# A nanobody interface on a bacterial MORN repeat-containing protein

Target, a bacterial MORN repeat-containing protein: MDWLWTWSGTYFGYREGDNLWTYDGRHVGRFTGTDVFACDGAYLGELIGDNRLITDRAKLGWRQDGFTPFETRIVYACCADYIGYEMDAGYEDFPAPKALTAKHNRERAARRYRTREQADAAVF

Starting nanobody (VHH): EVKLVESGGGLVQPGGSLRLSCAASGSRSRPYRMGWYRQTPGKQRDLVADITAFGKTNYGDSVKGRFTISRDNTKNTVYLQMNSLKPEDTAVYYCYGQFSERTGYWGQGTQVTVSS

Co-folded model of the target and the binder:
Amino acid sequence: MDWLWTWSGTYFGYREGDNLWTYDGRHVGRFTGTDVFACDGAYLGELIGDNRLITDRAKLGWRQDGFTPFETRIVYACCADYIGYEMDAGYEDFPAPKALTAKHNRERAARRYRTREQADAAVF
Amino acid sequence: EVKLVESGGGLVQPGGSLRLSCAASGSRSRPYRMGWYRQTPGKQRDLVADITAFGKTNYGDSVKGRFTISRDNTKNTVYLQMNSLKPEDTAVYYCYGQFSERTGYWGQGTQVTVSS
């Protein structure tokens, strides 16, 4: 379990295996190498150094197959914010955990709807 | 744990060239900053050049225009191309990689000697 912060220094949550979790236990992304993709398959950002997440604006159109998020976990009230790093051109800060709540919920609902329409042909 | 492995040092005549490389292992991600410092006996380590995770370069005044730092975007590897070498460039060259605000790693050092 590796604790993670955004480039601006906001405590985000943690990495466990290839899964990205918010501090409040939501499964919001999956790593492919150092890149992070949301449950709808959209690129969210990437890991730099040991523990900082950032978004490369050139990759915003990148996609992978989506996934069904795991159920919400126990809340970890772990860590203070860090000092932020200076932002570079072509990059932006990784989404705050709260910004991903609405997107995460919409993608879970959308995948649940598709799965129900294909009840006899579940994928996975 | 992160480990830095240096190569490319040696003896060269004035006006010659050398290429140093440094590979970082034990990390899945690229460092915030990676580069080279050099040290002569009895002196502090001085910045030679570094490059950020975004590709921005910084050079010491005495090497600007003669040395070029670069990185392999697909690997945690940096290169220092040293041209127009002078006797005052003689030093031990240390790779340094910064992976967090509090965590940095040093290589073992490689000797560069510029002498006729």
């Amino acid at each position: 379990m590796d604790w993670l912060w955004t480039w601006s220094g906001t405590y985000f949550g943690y990495r466990e295996g290839d899964n990205l979790w918010t501090y409040d236990g939501r499964h919001v992304g999956r790593f492919t190498g150092t890149d992070v993709f949301a449950c709808d398959g959209a690129y969210l950002g990437e890991l730099i150094g040991d523990n900082r997440l950032i978004t490369d604006r050139a990759k915003l159109g990148w996609r992978q197959d989506g996934f069904t998020p795991f159920e919400t976990r126990i809340v970890y009230a772990c860590c203070a914010d860090y000092i932020g790093y200076e932002m570079d051109a072509g990059y932006e800060d990784f989404p705050a955990p709260k910004a991903l709540t609405a997107k995460h919920n919409r993608e879970r609902a959308a995948r649940r709807y598709r799965t129900r329409e294909q009840a006899d042909a579940a994928v996975f | 744990e992160v480990k830095l492995v240096e190569s490319g040092g040696g003896l060269v005549q004035p006006g010659g060239s050398l290429r140093l490389s440094c590979a970082a292992s034990g990390s899945r991600s690229r460092p915030y900053r990676m580069g080279w410092y050099r040290q002569t006996p009895g002196k502090q380590r001085d910045l030679v050049a570094d490059i950020t995770a975004f590709g921005k370069t910084n050079y010491g005044d005495s090497v600007k225009g003669r040395f070029t730092i670069s990185r392999d975007n697909t690997k945690n590897t940096v290169y220092l191309q040293m041209n127009s070498l002078k006797p005052e460039d003689t030093a031990v060259y240390y790779c340094y990689g910064q992976f967090s605000e509090r965590t940095g790693y040093w290589g073992q050092g490689t000797q560069v000697t510029v002498s006729s």

## The site

The site combines target strand residues Glu46, Leu47, Ile48, Asn51, Arg52 and Ile54 with loop residues including Trp7, Gly49, Asp50, Tyr82, Tyr85 to Asp88, and Tyr91. The nanobody reaches it through CDR1 (Ser29, Arg30, Tyr32), CDR2 (Ala53, Phe54, Lys56) and CDR3 (Phe99, Glu101). Numbering runs sequentially along each chain and follows no antibody scheme.

All structures and binding outcomes here are computational predictions, not measured results. Every substitution is in the nanobody, and each mutant is compared with its parent, the best design up to that point.

## CDR1 and CDR3 around target Ile48 to Asp50

With Y32F and A53G, the modelled interface deteriorates. In the parent, Tyr32 lies against target Trp7, Ile48, Gly49, Arg52 and Tyr85 and hydrogen-bonds to Asn51, while Ala53 touches target Ile48. The mutant gives up a hydroxyl and a methyl group and cannot be placed reliably, so either loss could be responsible.

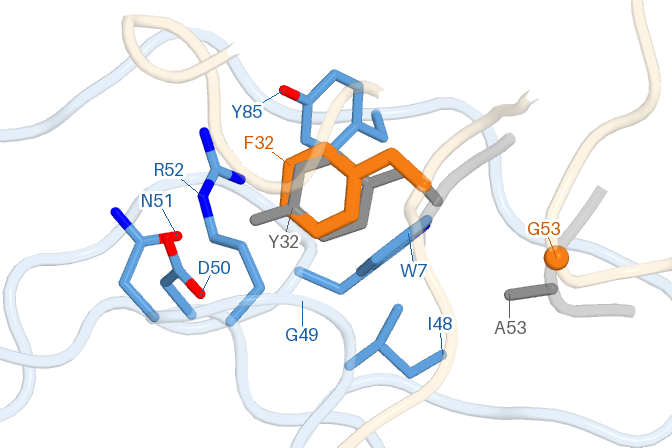
Y32F and A53G near target Trp7, Ile48, Asn51 and Tyr85, with old side chains in gray, new ones in orange and target residues in blue. Each close-up shows one of several predicted models, with close polar atoms joined by dashes; the text counts only contacts that most of the models share.

The mutant carrying F99L and R102E is less likely to bind, by the model. Leu99 keeps the phenylalanine's contact with target Gly49 and its main-chain hydrogen bond to Asp50, and now also rests against Asp50. Neither residue at 102 holds a lasting contact. The contacts do not explain the decline, though a charge reversal near an acidic site may contribute.

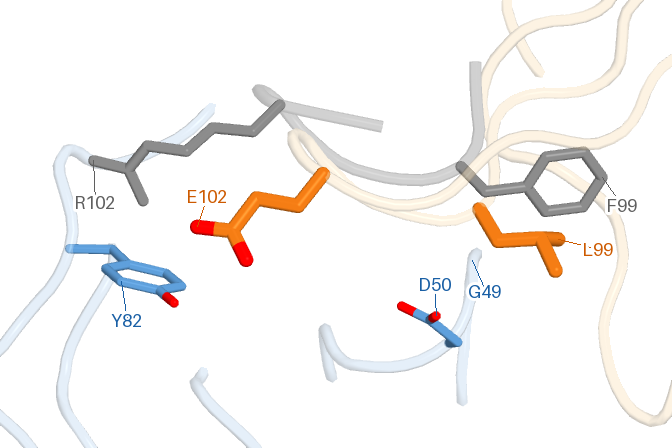
F99L and R102E with target Gly49, Asp50 and Tyr82.

E101I with T103Q makes the modelled interface deteriorate sharply. The parent's Glu101 leans on target Tyr85 and makes a backbone hydrogen bond to it, whereas Thr103 only grazes target Asp50. The mutant has no dependable placement. Position 101, being more engaged, is the likelier cause, but the pair does not separate the two.

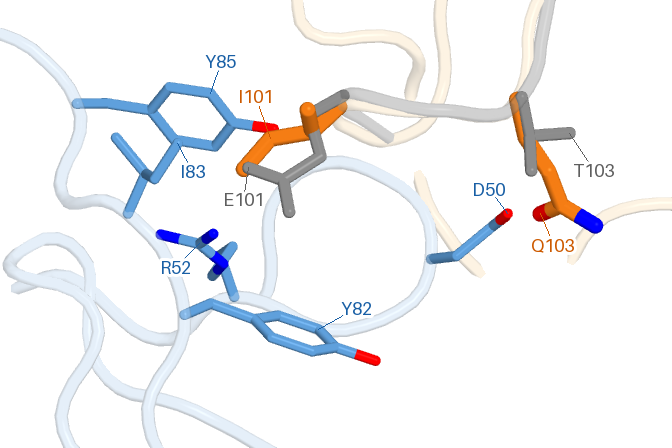
E101I and T103Q laid onto the parent's pose, near target Asp50, Arg52, Tyr82 and Tyr85.

F99V and E101T together leave the nanobody much less likely to bind, by the model. Both positions tie CDR3 to the target through backbone hydrogen bonds, to Asp50 and Tyr85 respectively. Short, β-branched side chains may disturb that geometry, though the mutant's structure is too uncertain to show it.

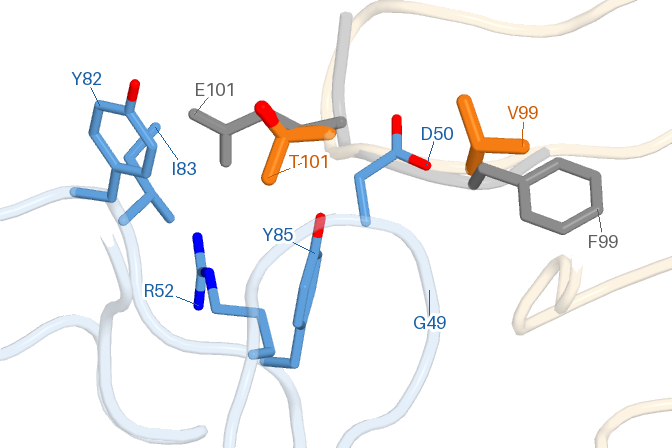
F99V and E101T laid onto the parent's pose, near target Gly49, Asp50 and Tyr85.

For R30Y with Y32N, the modelled interface deteriorates severely. The parent's Arg30 forms a salt bridge with target Glu46, lies along Ile48, hydrogen-bonds to Tyr91 and pairs its backbone with that of Gly49. This mutant removes both that charge and the broad Tyr32 ring, and the model cannot settle on a complex.

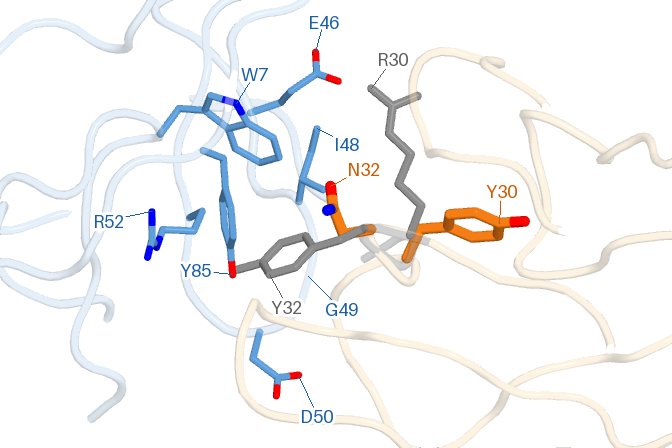
R30Y and Y32N laid onto the parent's pose, near target Trp7, Glu46, Ile48 and Tyr85.

R30Y alone is also less likely to bind, by the model, though the drop is smaller. Tyr30 keeps the main-chain bond to target Gly49, but its side chain touches and hydrogen-bonds to target Thr34. That appears to be a poor exchange for the arginine's hold on Glu46, Ile48 and Tyr91.

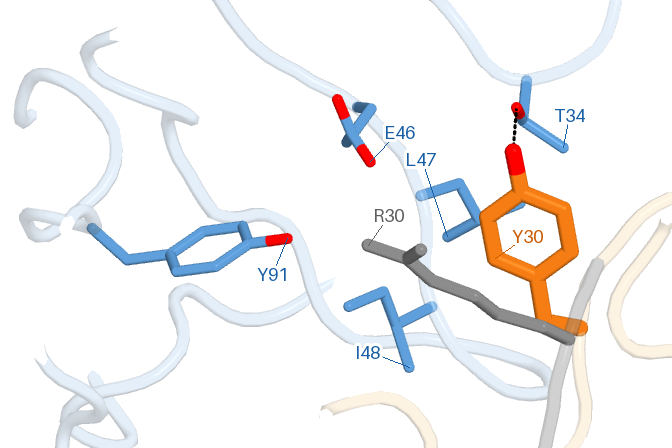
R30Y with target Thr34, Glu46, Ile48 and Tyr91.

## The target's aromatic loops and Glu46

With Y32V and F99M, the modelled interface improves greatly. Of the tyrosine's partners, Val32 keeps only target Tyr85. Met99 lies over target Gly49 and Asp50 and preserves the main-chain bond to Asp50. Elsewhere, nanobody Lys56 gains a salt bridge to target Glu86, and Glu101 now pairs with target Arg52 and touches Tyr82.

Replacing two rings with a small side chain and a flexible one may let the loops seat better, although neither substitution can be credited alone. A residue with many contacts is evidently not always indispensable. This mutant becomes the parent.

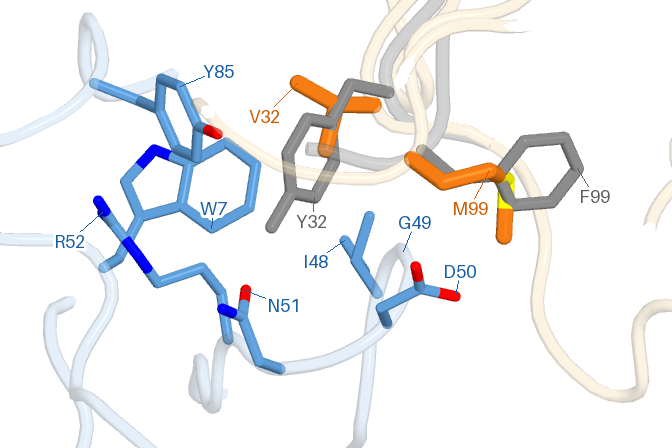
Y32V and F99M with target Trp7, Gly49, Asp50, Arg52 and Tyr85.

R30H with F54L leaves the modelled interface about as good as before. His30 retains only the backbone bond to target Gly49. Leu54 keeps the phenylalanine's contacts with target Trp7, Ile54, Asp88 and Tyr91, and trades Ile48 for Met87. Nanobody Ser29, Val32 and Lys56 also pick up contacts with target Gly49, Ile48 and Asp88, respectively. Gains and losses may be cancelling, and the parent is kept.

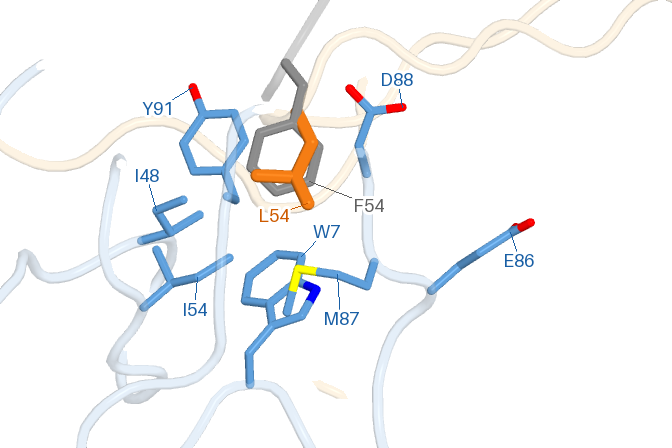
F54L, from the mutant that also carries R30H, among target Trp7, Ile48, Ile54, Met87 and Tyr91.

By the model, E101Y is far less likely to bind. Tyr101 keeps the backbone bond to target Tyr85 and sits against Ile83 and Tyr85, but the glutamate's salt bridge to Arg52 and its contact with Tyr82 are gone. Aromatic surface seems unable to replace a negative charge here.

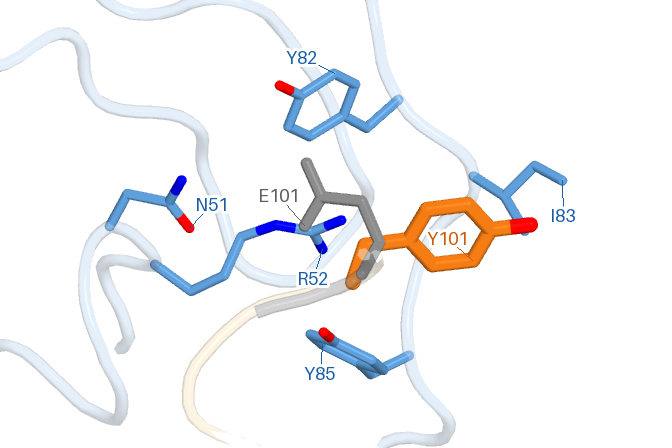
E101Y with target Arg52, Tyr82, Ile83 and Tyr85.

Combining R30Y with R102V causes a large deterioration of the modelled interface. Tyr30 holds only the main-chain bond to target Gly49, Val102 loses the arginine's faint touch on target Tyr82, and nanobody Glu101 loses its backbone bond to target Tyr85. The result agrees with the earlier cost of R30Y, though R102V may add to it.

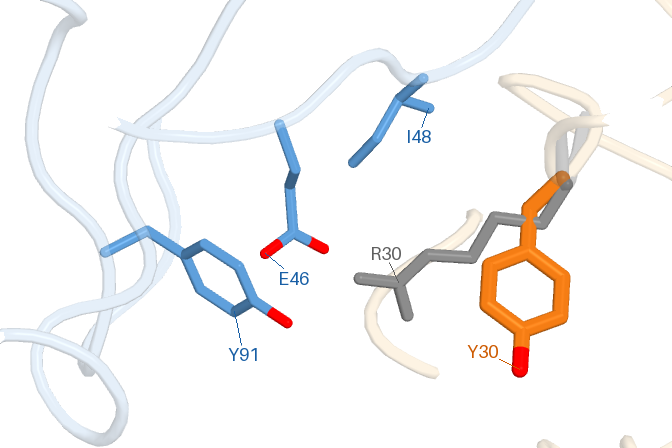
R30Y, from the mutant that also carries R102V, with target Glu46, Ile48 and Tyr91.

The R30K mutant is much less likely to bind, by the model. Lys30 preserves the salt bridge to target Glu46 and makes main-chain bonds with Leu47 and Gly49. However, it leaves Ile48 and Tyr91 for Thr34 and comes close to the like charge of target Lys59. Other contacts shift too, and nanobody Lys56 loses its bridge to target Glu86. Positive charge alone appears insufficient: arginine's longer reach and flat guanidinium group probably let it serve several partners at once.

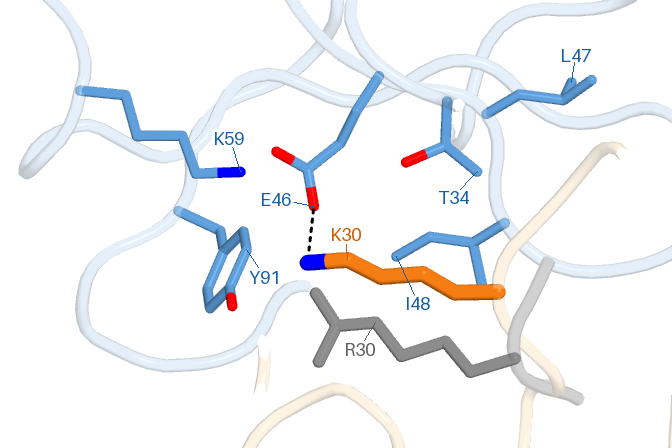
R30K with target Thr34, Glu46, Ile48, Lys59 and Tyr91.

Under E101P, the modelled interface deteriorates heavily. The nanobody adopts a different pose, with Pro101 against target Trp7, Asp88 and Tyr91, the patch that nanobody Phe54 occupies in the parent. Proline has neither a carboxylate for target Arg52 nor a backbone NH to donate, and it constrains the loop, any of which could undo the original arrangement.

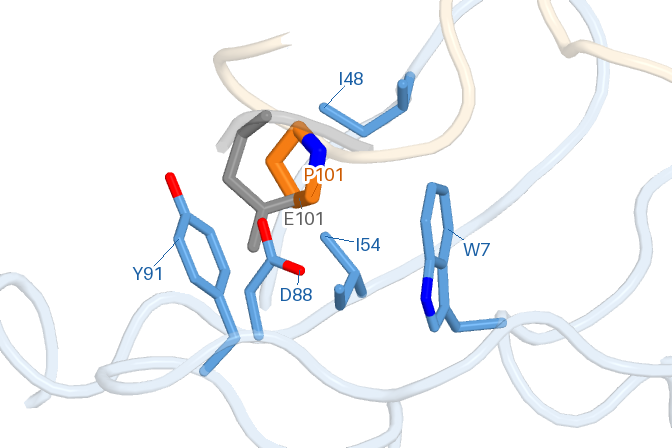
E101P with the parent laid onto the new pose, near target Trp7, Asp88 and Tyr91.

## The Trp7 patch, Glu86 to Asp88, and the flanking loops

F54L on its own is more likely to bind, by the model. Leu54 again touches target Trp7, Ile54, Asp88 and Tyr91 and reaches Met87 in place of Ile48, while nanobody Ser29 gains contact with target Gly49. A branched aliphatic group seems to fit this largely hydrophobic patch better than a flat ring. The result also implies that R30H cancelled this benefit in the earlier pair. F54L is carried forward.

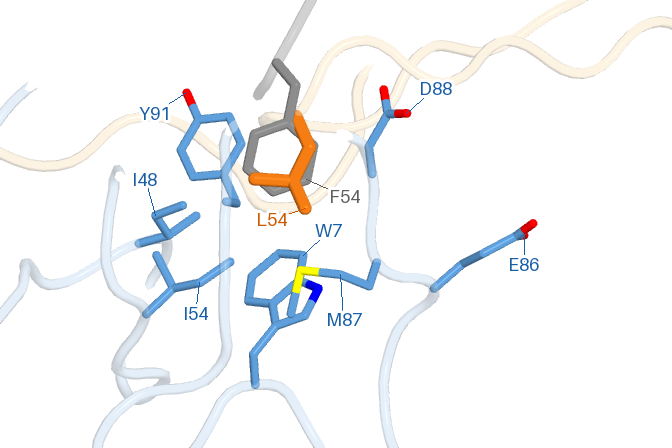
F54L among target Trp7, Ile48, Ile54, Met87, Asp88 and Tyr91.

M99N makes the modelled interface deteriorate steeply. Asn99 still touches target Asp50 and keeps the main-chain bond to it, but no longer covers Gly49. Glycine leaves its backbone exposed, and a long nonpolar side chain probably covers that surface better than a short, polar amide.

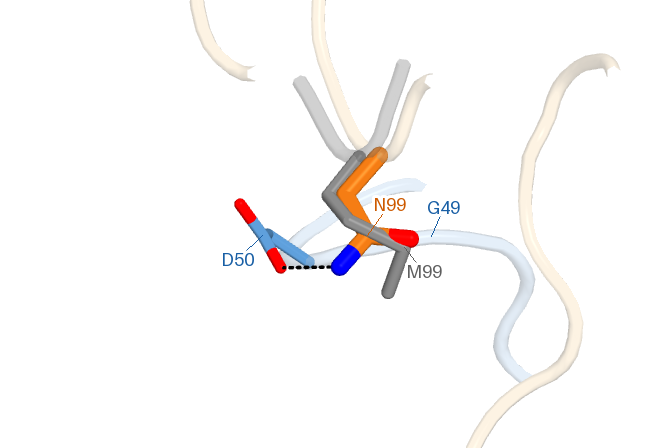
M99N with target Gly49 and Asp50.

With K56I and R102I, the nanobody is more likely to bind, by the model. Ile56 gives up the lysine's salt bridge to target Glu86 and rests against both Glu86 and Asp88. Ile102 makes no persistent contact, where the arginine only brushed target Tyr82. An exposed salt bridge often contributes little, so a closer fit at 56 may outweigh it, but the two effects are not separated. Both substitutions enter the parent.

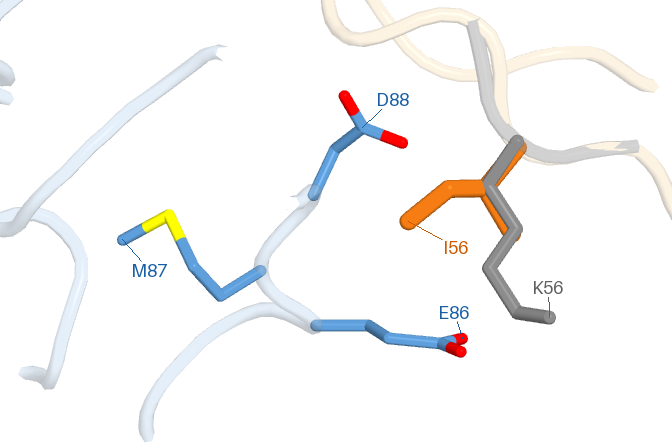
K56I, from the mutant that also carries R102I, with target Glu86, Met87 and Asp88.

L54F with E101P brings a major deterioration in the modelled interface. In this parent, Glu101 hydrogen-bonds to target Asn51 and Tyr85, pairs with Arg52 and touches Tyr82. The mutant removes that side chain and also returns a ring to the target's Trp7 patch. No trustworthy structure emerges, and earlier results make both substitutions suspect.

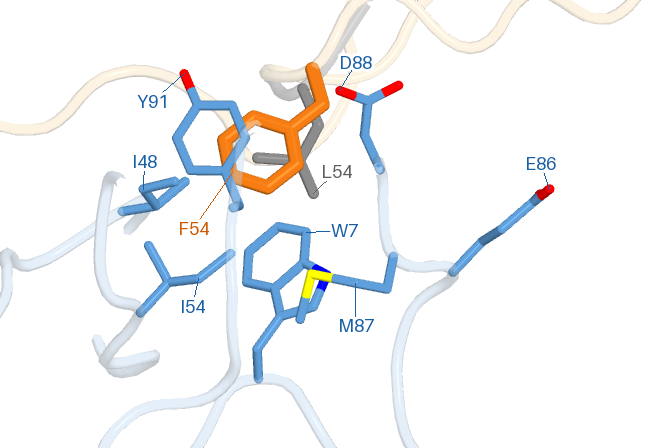
L54F, from the mutant that also carries E101P, laid onto the parent's pose near target Trp7, Ile54, Met87 and Tyr91.

By the model, the R30P and P31D mutant is far less likely to bind. Pro31 only skims target Ile48 in the parent, but Arg30 engages target Glu46, Ile48, Gly49 and Tyr91. Moving the proline probably reshapes CDR1, and the new aspartate brings negative charge toward an acidic part of the target. These remain inferences, since the mutant's placement is unresolved.

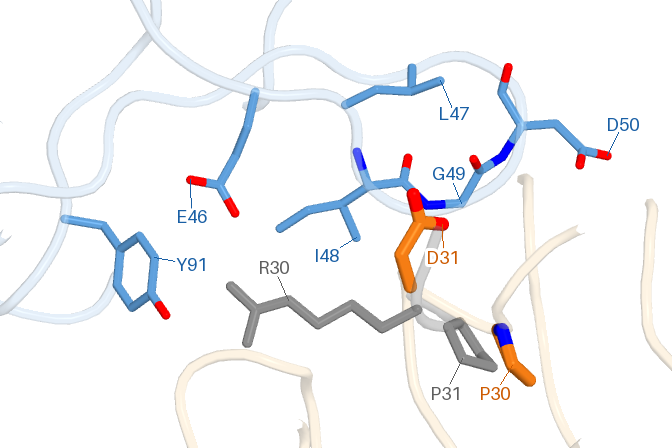
R30P and P31D laid onto the parent's pose, near target Glu46, Ile48, Gly49 and Tyr91.

The single reversion L54F makes the modelled interface deteriorate markedly. Phe54 regains target Ile48 and loses Met87, while nanobody Arg30 loses its own contact with Ile48. The ring may crowd the arginine in this background, although the two shared Ile48 in earlier parents. The comparison now favors leucine in both directions.

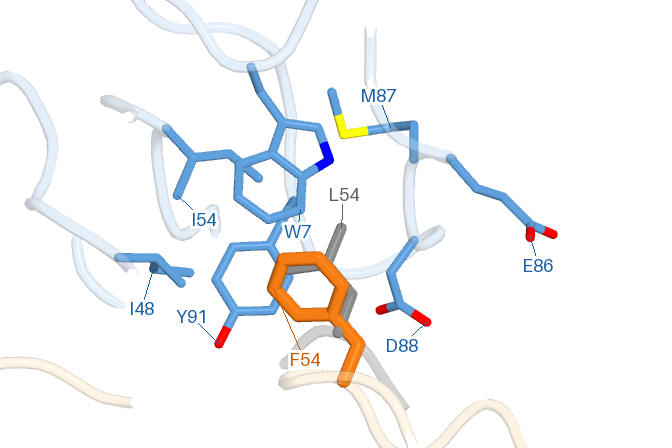
L54F among target Trp7, Ile48, Ile54, Met87, Asp88 and Tyr91.

A53G with I56Y is much less likely to bind, by the model. Gly53 loses the alanine's contact with target Ile48, Tyr56 keeps target Glu86 but not Asp88, and nanobody Ser29 comes away from target Gly49. Added flexibility at 53 or excess bulk at 56 could each loosen CDR2.

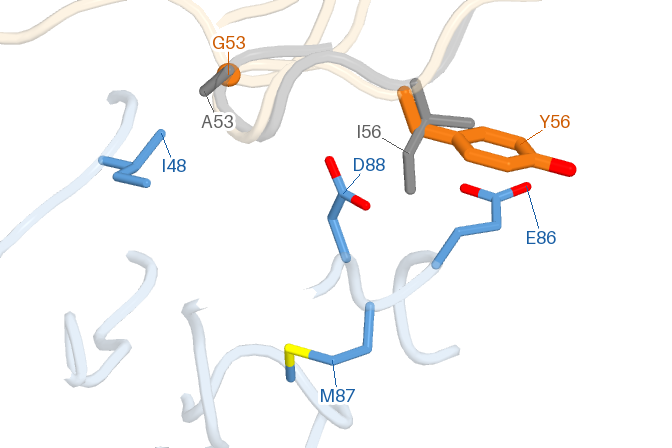
A53G and I56Y with target Ile48, Glu86, Met87 and Asp88.

## What the target wants from a binder

The best design carries Y32V, F54L, K56I, F99M and R102I. By the model it is far more likely to bind than the starting nanobody, and its interface is predicted with confidence.

Final nanobody: EVKLVESGGGLVQPGGSLRLSCAASGSRSRPVRMGWYRQTPGKQRDLVADITALGITNYGDSVKGRFTISRDNTKNTVYLQMNSLKPEDTAVYYCYGQMSEITGYWGQGTQVTVSS

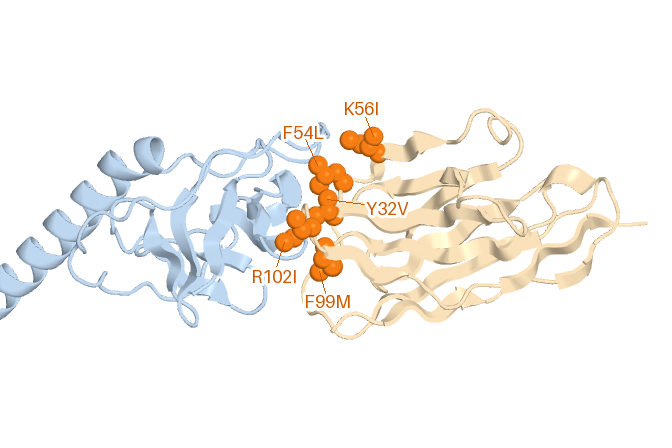
The whole final complex, with the target in pale blue, the nanobody in pale orange and the side chains that differ from the start as orange spheres.

The predictions favor two charged anchors on the nanobody. Arg30 links target Glu46, Ile48 and Tyr91, and even lysine does not stand in for it. Glu101 pairs with target Arg52 amid Asn51, Tyr82 and Tyr85, and every mutant that replaces it fares much worse. Main-chain hydrogen bonds from nanobody positions 30 and 99 to target Gly49 and Asp50 accompany these anchors, with Ser29 alongside, but they do not suffice without suitable side chains.

Around the anchors, the predictions favor aliphatic residues. The evidence is clearest for nanobody Leu54 against target Trp7, Ile54, Met87 and Tyr91. Met99 over target Gly49 and Asp50 is strongly preferred to asparagine. Val32 against target Ile48 and Tyr85, Ile56 against target Glu86 and Asp88, and the retained Ala53 beside target Ile48 are supported only by paired substitutions. Nanobody position 102 has little direct role in the modelled interface.

The predictions argue against losing either anchor, putting proline at nanobody position 30 or 101, placing a short polar residue at 99, or restoring phenylalanine at 54. Glycine at 53 also warrants caution, though it is never tested alone.